The surface in question belongs to a putative bacterial 3-methyladenine DNA glycosylase. It combines a few strands with the loops around them, including the tail of the chain, and it mixes hydrophobic side chains with polar and charged ones. The binder is a 115-residue nanobody, whose recognition loops are called CDR1, CDR2 and CDR3.

The target's sequence: MSVMLGKSFFNRSAVKVAHDLIGCVLVRRVRGRTRRFLITEVEAYEGPKDLASHASRGKTKRNEIMFGPAGYIYVYFVYGMHWMLNIVTGKKDYPAAVLIRDIEGYSGPARLTKALSITGELNCKLLGKKIGLWIESGMSISSKNILRTPRIGVAYAGPVWSKKLYRFLLKEK

The starting nanobody: QLQLVESGGGLVQAGGSMRLSCAASRNIRYFQLGWHRQAPGKQRELVAKIFLVDTTYADSVKGRFTISRDNTKNTVYLQMNSLKVEDTAVYYCAAERLFNGERYWGQGTQVTVSS

A model of the two together, with the target as the first chain:
């Protein structure tokens, strides 16, 4: 039986959480139907000095949940058409989060949120069965199956932060 | 529901080689795939398993057997070299979805190694 991941799992560095989420299971319940998907790609956004993070420009009304407790959902809208699913990590008042980029069957952060009916209504809510979105333990994935790369689309973050290996994904064979 | 069909078994002389195939009815990329075998009067035992790039072999077959997969064909293979009479068994393909323990078996294929 898989175990729902709680605050203690997410109350760690975003980099460690992103790595450890590979092989965990994203669970979505909508109107009594529960679907489970292997998490296959995650990016970390690690603190106020991470120039790729929304938090690098300070706390705003949009990003204030990033400064909140671990395990809270940060969902934001981009390009007028796409929702991005993030989970807050680390201690309260330290702005860090992980972005879920790929799940089994749905490659791309916008594609997975569309498939799972994830929208702004989940923003600022705690992961859990009450809201119908949570993460369960999967299997421990050996490091030789996990590739670390720079994050996608963060060239604006400059030469140091755009090259951080904060993207974790299952290797293609 | 996942269906698995083994092929490639038969009779082979000791020292010979044989390749087993297992065709899956749908995508198997994120399954742990394996071969098990059952000799007469014995319990079914793991021979080899593969998940992504990770492979594991029973001690009795290390260096002689190789598991591989082709995700574009939804197929897993077992290359068996330097076969011994002790390798005689029915070989079963298995697929397991690790996060929920869901497991599927093929019907098996007989491998007989003659001296």
């Amino acid at each position: 039986m898989s175990v729902m991941l709680g605050k203690s799992f997410f109350n760690r560095s975003a980099v460690k959480v992103a790595h450890d989420l590979i092989g965990c299971v994203l669970v979505r319940r909508v109107r009594g139907r529960t679907r489970r998907f292997l998490i296959t790609e995650v990016e970390a956004y690690e603190g106020p000095k991470d120039l790729a993070s929304h938090a690098s420009r300070g706390k705003t009304k949009r990003n204030e949940i990033m400064f909140g407790p671990a395990g809270y959902i940060y969902v934001y809208f981009v390009y007028g058409m796409h929702w991005m699913l993030n989970i807050v990590t680390g201690k309260k008042d330290y702005p860090a989060a992980v972005l879920i980029r790929d799940i089994e069957g749905y490659s791309g952060p916008a594609r997975l949120t569309k498939a799972l009916s994830i929208t702004g209504e989940l923003n600022c809510k705690l992961l859990g069965k009450k809201i119908g979105l949570w993460i369960e333990s999967g299997m421990s994935i050996s490091s030789k199956n996990i590739l670390r790369t720079p994050r996608i689309g963060v060239a604006y973050a400059g030469p140091v932060w755009s090259k951080k290996l904060y993207r974790f994904l299952l290797k293609e064979k | 529901q996942l269906q698995l069909v083994e092929s490639g078994g038969g009779l082979v002389q000791a020292g010979g080689s044989m390749r087993l195939s297992c065709a899956a009815s749908r995508n198997i990329r994120y399954f742990q795939l394996g071969w098990h075998r059952q000799a007469p009067g014995k319990q079914r035992e793991l021979v080899a398993k593969i998940f992504l790039v990770d492979t594991t072999y029973a001690d009795s077959v290390k260096g002689r057997f190789t598991i591989s997969r082709d995700n574009t064909k939804n197929t897993v293979y077992l290359q068996m070299n330097s076969l011994k009479v002790e390798d005689t068994a029915v070989y079963y393909c298995a697929a397991e979805r690790l996060f929920n323990g869901e497991r599927y078996w093929g019907q098996g294929t007989q491998v007989t190694v003659s001296s």

All structures and binding effects here are computed, not measured, and may be mistaken. Residues are numbered sequentially along each chain, without an antibody scheme. Each variant is built from the best design so far, called the baseline, and compared with it. Mutations are always in the binder.

Introducing L98S and F99Y into CDR3 increases the binder's predicted affinity. The starting nanobody cannot be placed reliably on the target, but now its Tyr99 rests against the target's Val25, Leu38 and Met139 and hydrogen bonds to Glu104. Tyrosine plausibly suits this spot by offering a ring to the greasy side chains and a hydroxyl to the carboxylate. The binder's Ser98 makes no lasting contact, though it could still contribute. Both mutations enter the baseline.

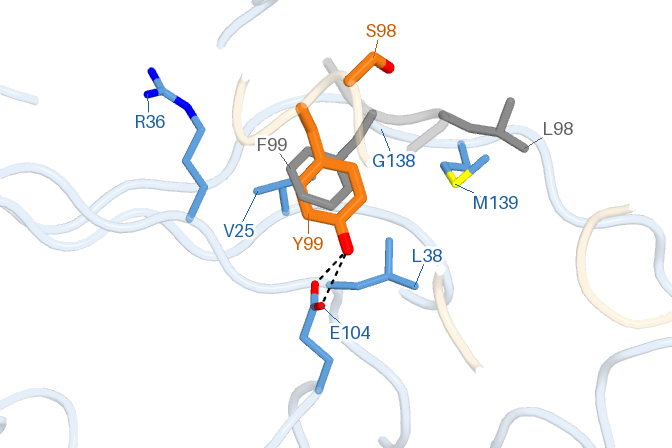
L98S and F99Y near target residues Val25, Leu38, Glu104 and Met139, with old side chains gray, new ones orange and the target's blue. In every panel, a dashed line is a polar contact in that particular model; the discussion ignores those that don't recur across predictions.

Consider Y30H in CDR1 with F51L in CDR2, a pair expected to worsen binding. In the baseline, the binder's Tyr30 lies against the target's Leu38, Thr40, Glu104 and Leu170, while its Phe51 covers the target's Met139 and Ile141. Both replacements offer less nonpolar surface, which may be why the variant finds no convincing position.

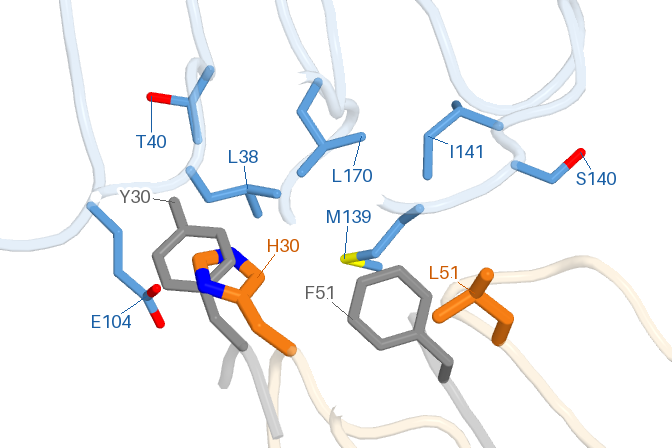
Y30H and F51L beside the target's Leu38, Thr40, Glu104, Met139, Ile141 and Leu170.

Against the target, the form with R29Y and D54K is predicted to perform far worse than the baseline. Arg29 in CDR1 ordinarily forms a salt bridge with the target's Glu172 and a hydrogen bond to the Lys171 backbone. Asp54 in CDR2 pairs with the target's Lys144 and hydrogen bonds to Asn145. One charge is removed and the other reversed, and the binding arrangement becomes uncertain.

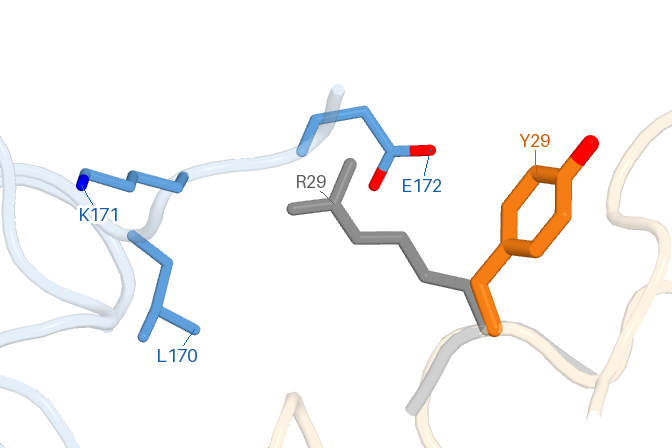
R29Y, with the variant laid onto the baseline's pose, near the target's Leu170, Lys171 and Glu172.

The variant with R29F and Y30L is modelled as associating less readily than the baseline. Phenylalanine cannot keep the salt bridge to the target's Glu172, and leucine lacks the flat ring that lies on the target's Leu38 and Leu170. With no dependable structure for the complex, either CDR1 change could be responsible.

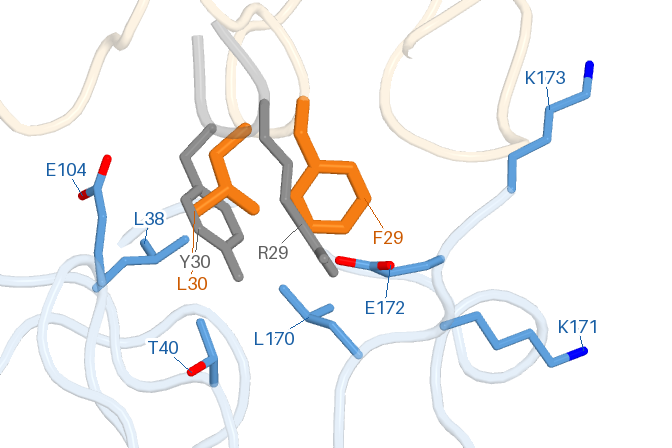
R29F and Y30L with the target's Leu38, Thr40, Glu104 and Leu170 through Lys173.

Probably, Y30K and Y99E leave the binder holding the target far less tightly, going by the prediction. Both tyrosines give way to flexible, charged side chains, and no clear placement emerges. Burying charges against the target's Leu38 should be costly, and the new glutamate may also be repelled by the target's Glu104.

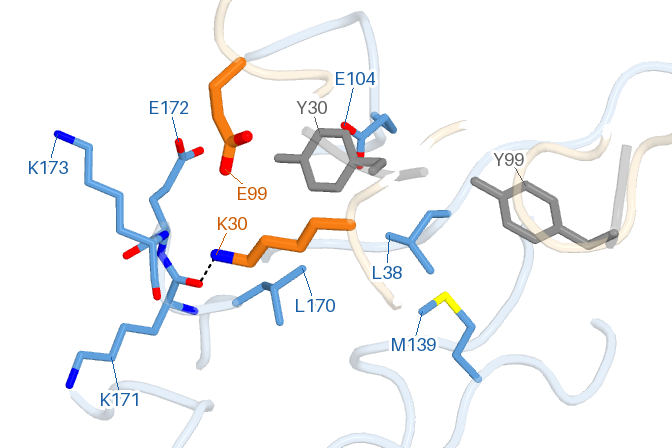
Y30K and Y99E near the target's Leu38, Glu104, Met139 and Leu170 through Lys173.

The variant with Y30F and N100G, modelled in complex with the target, is seemingly no different as a binder. Its Phe30 touches the same target residues as the tyrosine, suggesting that the ring matters more than the hydroxyl in this baseline. Position 100 in CDR3 has no stable contact before or after. Elsewhere, the binder's Ser98 gains a backbone hydrogen bond with the target's Met139, while its Arg29 loses the salt bridge. The changes may cancel, and neither mutation is kept.

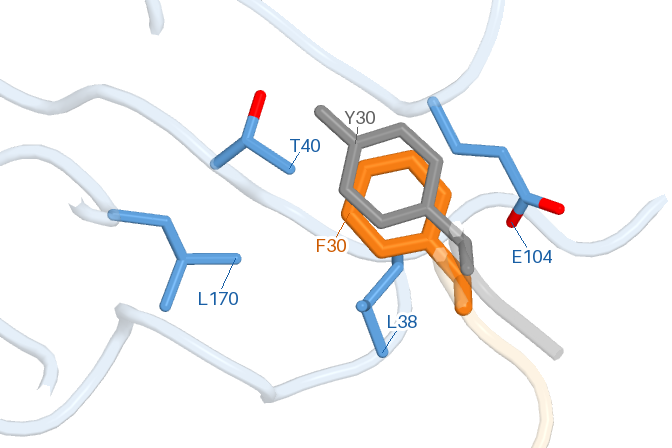
Y30F among the target's Leu38, Thr40, Glu104 and Leu170.

Introducing R29L and F51R sharply decreases predicted affinity, leaving the binder without a well-defined position. Leucine gives up the charge that pairs with the target's Glu172, while arginine brings a charge to the target's nonpolar Met139 and Ile141. Each side chain looks mismatched to its surroundings.

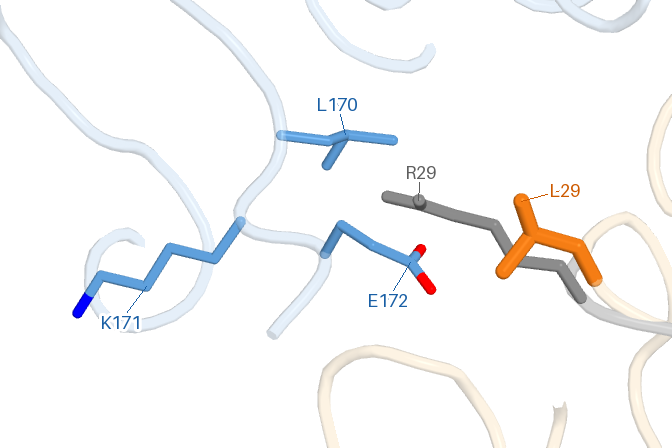
R29L, with the variant superimposed on the baseline's pose, beside the target's Leu170, Lys171 and Glu172.

Consider R97K with Y99G, which is expected to worsen binding greatly. Arg97 in CDR3 forms a salt bridge with the target's Glu104, something lysine could in principle preserve. Glycine, however, removes both the ring and the hydroxyl of the binder's Tyr99 and may loosen the loop. That makes it the likelier cause, but the complex is too uncertain to tell.

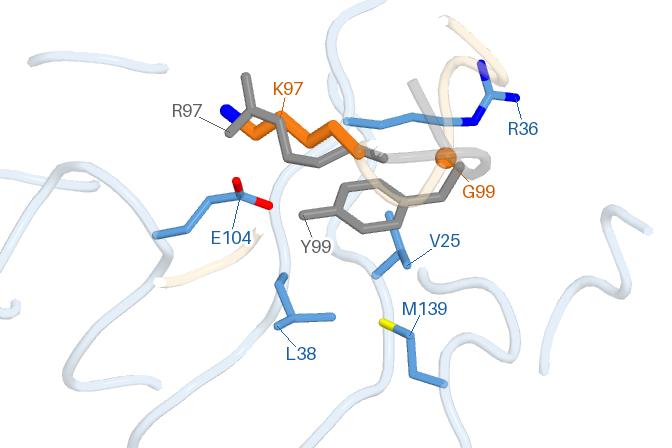
R97K and Y99G, laid onto the baseline's pose, with the target's Val25, Arg36, Leu38, Glu104 and Met139.

Against the target, the D54Q form is predicted to perform far better than the baseline. This CDR2 position gives up its salt bridge to the target's Lys144, keeps a hydrogen bond to Asn145, and adds hydrogen bonds to the backbone of Ser140 and Ser142. Glutamine is longer than aspartate and can donate as well as accept hydrogen bonds, and gripping the backbone may be worth more than pairing with a mobile lysine. CDR1 adjusts too: its Tyr30 gains a hydrogen bond to the target's Glu172, while its Arg29 lets go of the target's Lys171. D54Q joins the baseline.

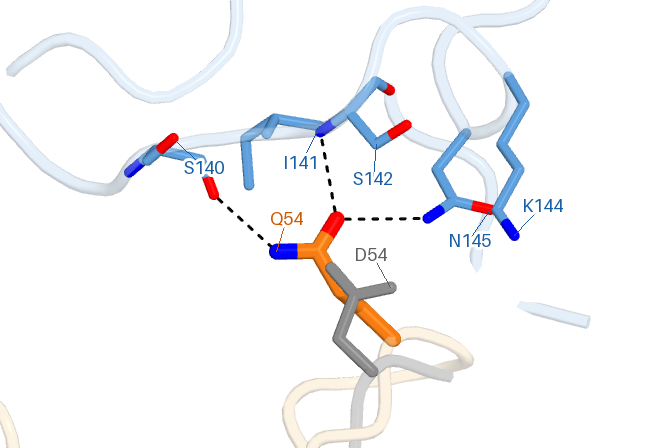
D54Q alongside the target's Ser140, Ile141, Ser142, Lys144 and Asn145.

The R103H variant is modelled as associating about as readily as the baseline. Neither arginine nor histidine at this CDR3 position makes a consistent contact with the target, so there is presumably little to gain or lose. The arginine stays.

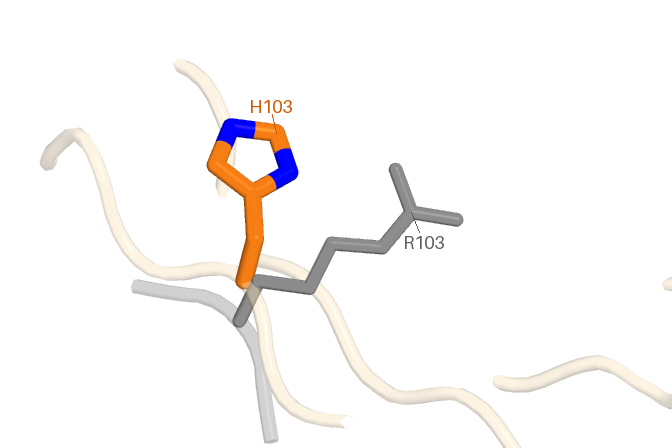
R103H, with no target residue near enough to draw.

Probably, R29K and F51W leave the binder with a far looser predicted hold. Its Lys29 preserves the salt bridge to the target's Glu172. Its Trp51 still meets the target's Leu38, Met139 and Ile141 but misses Leu170, which phenylalanine reaches in the current baseline. The binder's Tyr30 and Leu52 also lose touch with the target's Glu172. The bulkier ring may disturb the fit, although its effect is not isolated.

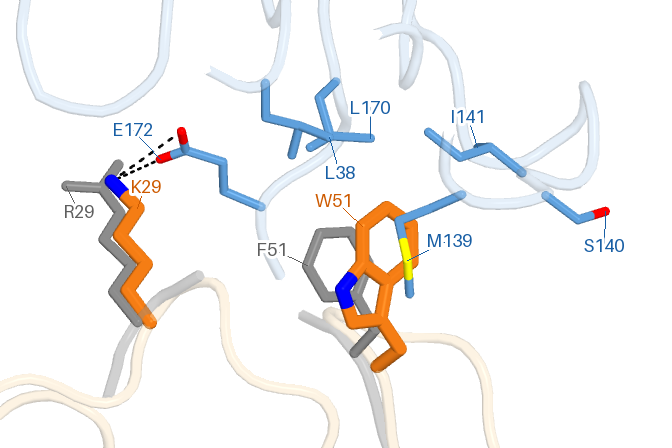
R29K and F51W with the target's Leu38, Met139, Ile141, Leu170 and Glu172.

The variant with F51I and R97K, modelled on the target, appears a much weaker binder. Its Lys97 retains the salt bridge to the target's Glu104, but its Ile51 reaches only the target's Met139, abandoning Leu38, Ile141 and Leu170. The binder's Tyr30 trades the target's Glu172 for Leu38 and Leu170. Being hydrophobic seems insufficient at position 51 without the breadth of a ring.

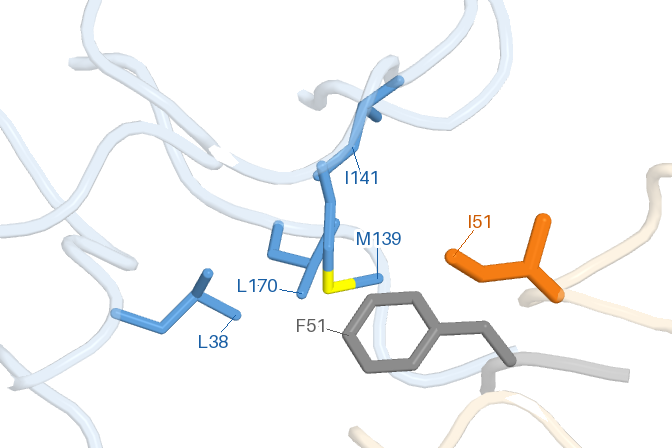
F51I facing the target's Leu38, Met139, Ile141 and Leu170.

Introducing Y30D greatly decreases predicted affinity. The baseline's tyrosine sits against the target's Thr40, Glu104 and Glu172 and hydrogen bonds to the last, whereas aspartate holds on to nothing. The binder shifts, and its Arg97 loses the salt bridge to the target's Glu104. Here a single mutation is responsible, probably because it both removes the ring and brings a negative charge near target glutamates.

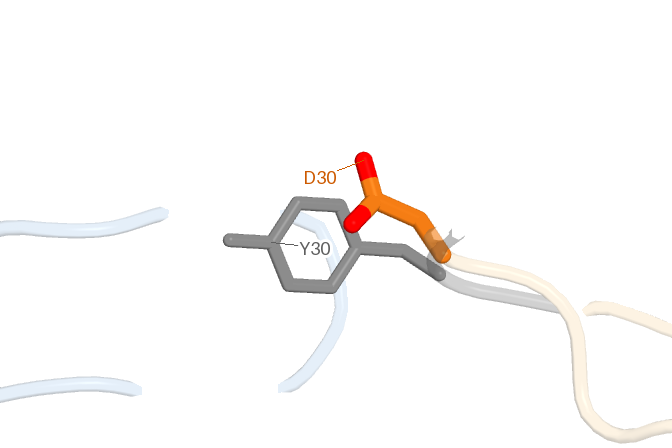
Y30D, with the old binder laid onto the new pose and no target residue close enough to draw.

Consider R29Y with V53Y, a combination expected to weaken binding substantially. The binder's Tyr29 swaps the salt bridge to the target's Glu172 for a hydrogen bond to the Lys171 backbone. In CDR2, Val53 nestles against the target's Asn145, Lys171 and Lys173, whereas tyrosine contacts Glu172 and Lys173 and hydrogen bonds to the latter's backbone. These new bonds apparently cannot offset the losses, which include the link from the binder's Tyr30 to the target's Glu172.

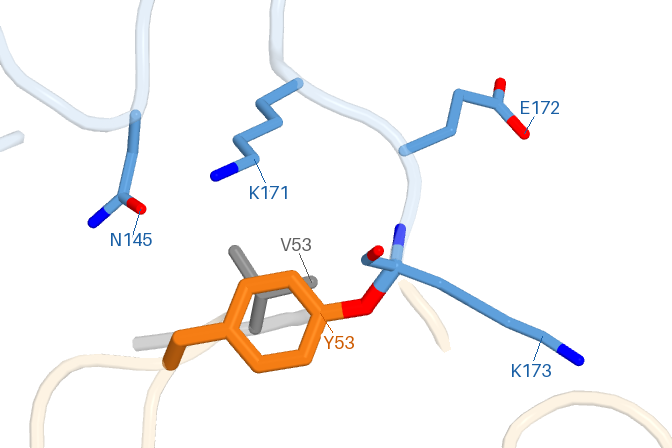
V53Y near the target's Asn145, Lys171, Glu172 and Lys173.

Against the target, the form with F51V and V53N is predicted to fare far worse than the baseline. Like isoleucine, valine at binder position 51 touches only the target's Met139. The binder's Asn53 merely grazes the target's Asn145 and Lys173, and its Tyr30 again parts from the target's Glu172. Thinner packing across CDR2 is a reasonable explanation.

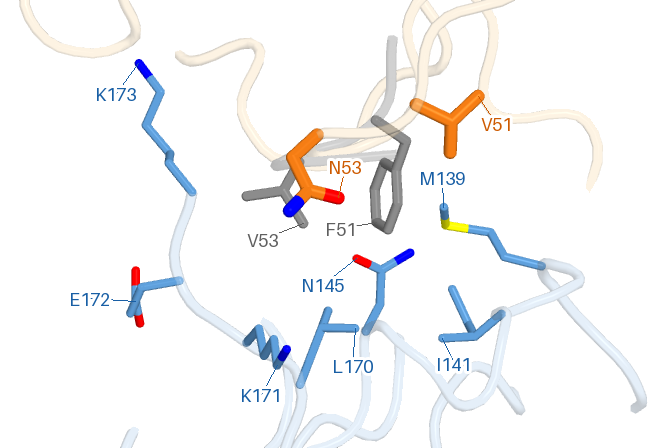
F51V and V53N with the target's Met139, Ile141, Asn145 and Leu170 through Lys173.

Probably, F51V and Y99R leave the binder attached far less tightly, as modelled. Together they remove aromatic rings that converge on the target's Leu38 and Met139, substituting a small side chain and a charged one. The variant has no trustworthy placement, consistent with poor coverage of that hydrophobic patch.

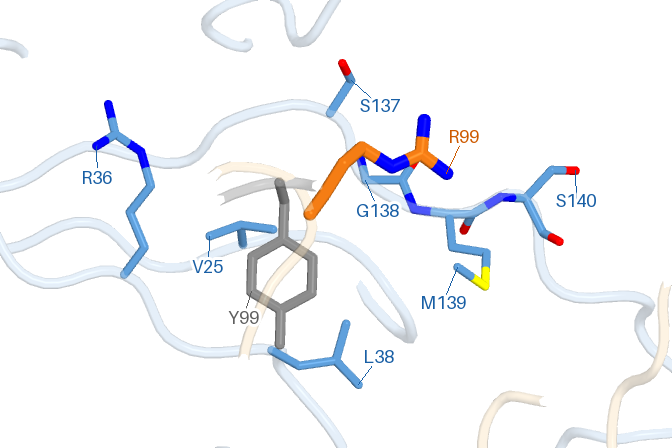
Y99R beside the target's Val25, Arg36, Leu38 and Ser137 through Ser140.

The Q54N variant, modelled with the target, is seemingly a far weaker binder, and where it sits becomes unclear. Asparagine keeps the amide but is one carbon shorter, so it may be unable to reach the backbone of the target's Ser140 and Ser142 along with Asn145. Aspartate is equally short and also fares much worse than glutamine, which suggests that length matters here.

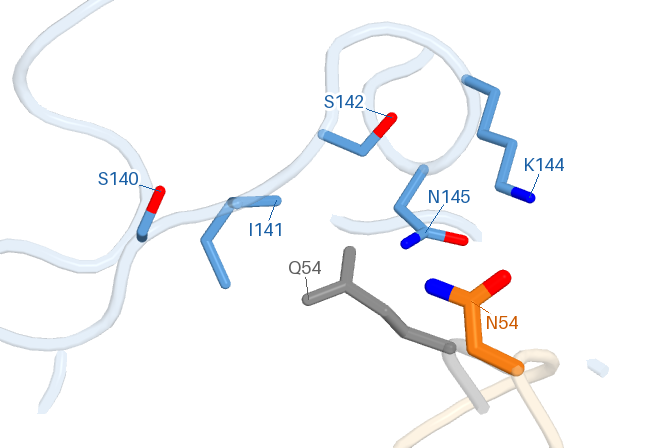
Q54N alongside the target's Ser140, Ile141, Ser142, Lys144 and Asn145.

Introducing R29K and N100Q increases predicted affinity. The binder's Lys29 maintains the salt bridge to the target's Glu172, and its Gln100 hydrogen bonds to the backbone of the target's Arg36, where asparagine had no regular partner. The longer amide is an appealing explanation, though the lysine may share the credit. Both mutations are kept.

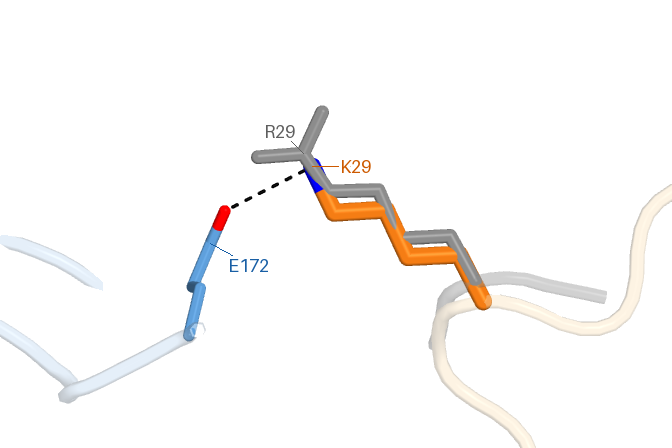
R29K next to the target's Glu172.

That makes the best design overall the one carrying R29K, D54Q, L98S, F99Y and N100Q. It is predicted to bind far better than the starting nanobody, with a confidently modelled interface.

Its sequence: QLQLVESGGGLVQAGGSMRLSCAASRNIKYFQLGWHRQAPGKQRELVAKIFLVQTTYADSVKGRFTISRDNTKNTVYLQMNSLKVEDTAVYYCAAERSYQGERYWGQGTQVTVSS

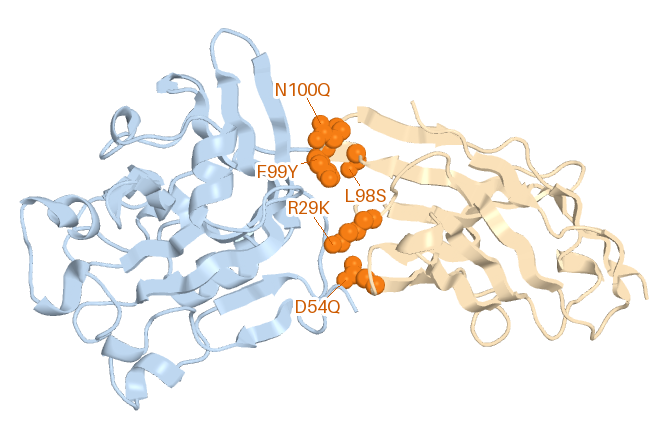
The whole final complex, with the target pale blue, the binder pale orange and the side chains that differ from the start as orange spheres.

The predictions favor a binder that covers this target's hydrophobic patch with well-fitted aromatic rings. Binder position 51 prefers phenylalanine, spanning the target's Leu38, Met139, Ile141 and Leu170. Every replacement fares worse, though each comes with another mutation. Position 99 suits tyrosine, which lies on the target's Val25 and Leu38 and hydrogen bonds to Glu104. Position 30 also wants a ring: tyrosine can bond to the target's Glu172, although phenylalanine is tolerated in an earlier baseline.

Around that core, the models favor polar side chains with enough reach. The clearest case is glutamine at binder position 54, bonding to the target's Ser140, Ser142 and Asn145, and glutamine at 100 may help similarly at the target's Arg36. Positive charges at binder positions 29 and 97 complement the target's Glu172 and Glu104, and a compact valine at 53 fits against the target's tail. The changes to avoid, by these predictions, are shrinking or charging the aromatic positions, enlarging the ring at 51, removing the positive charge at 29, and shortening the glutamine at 54.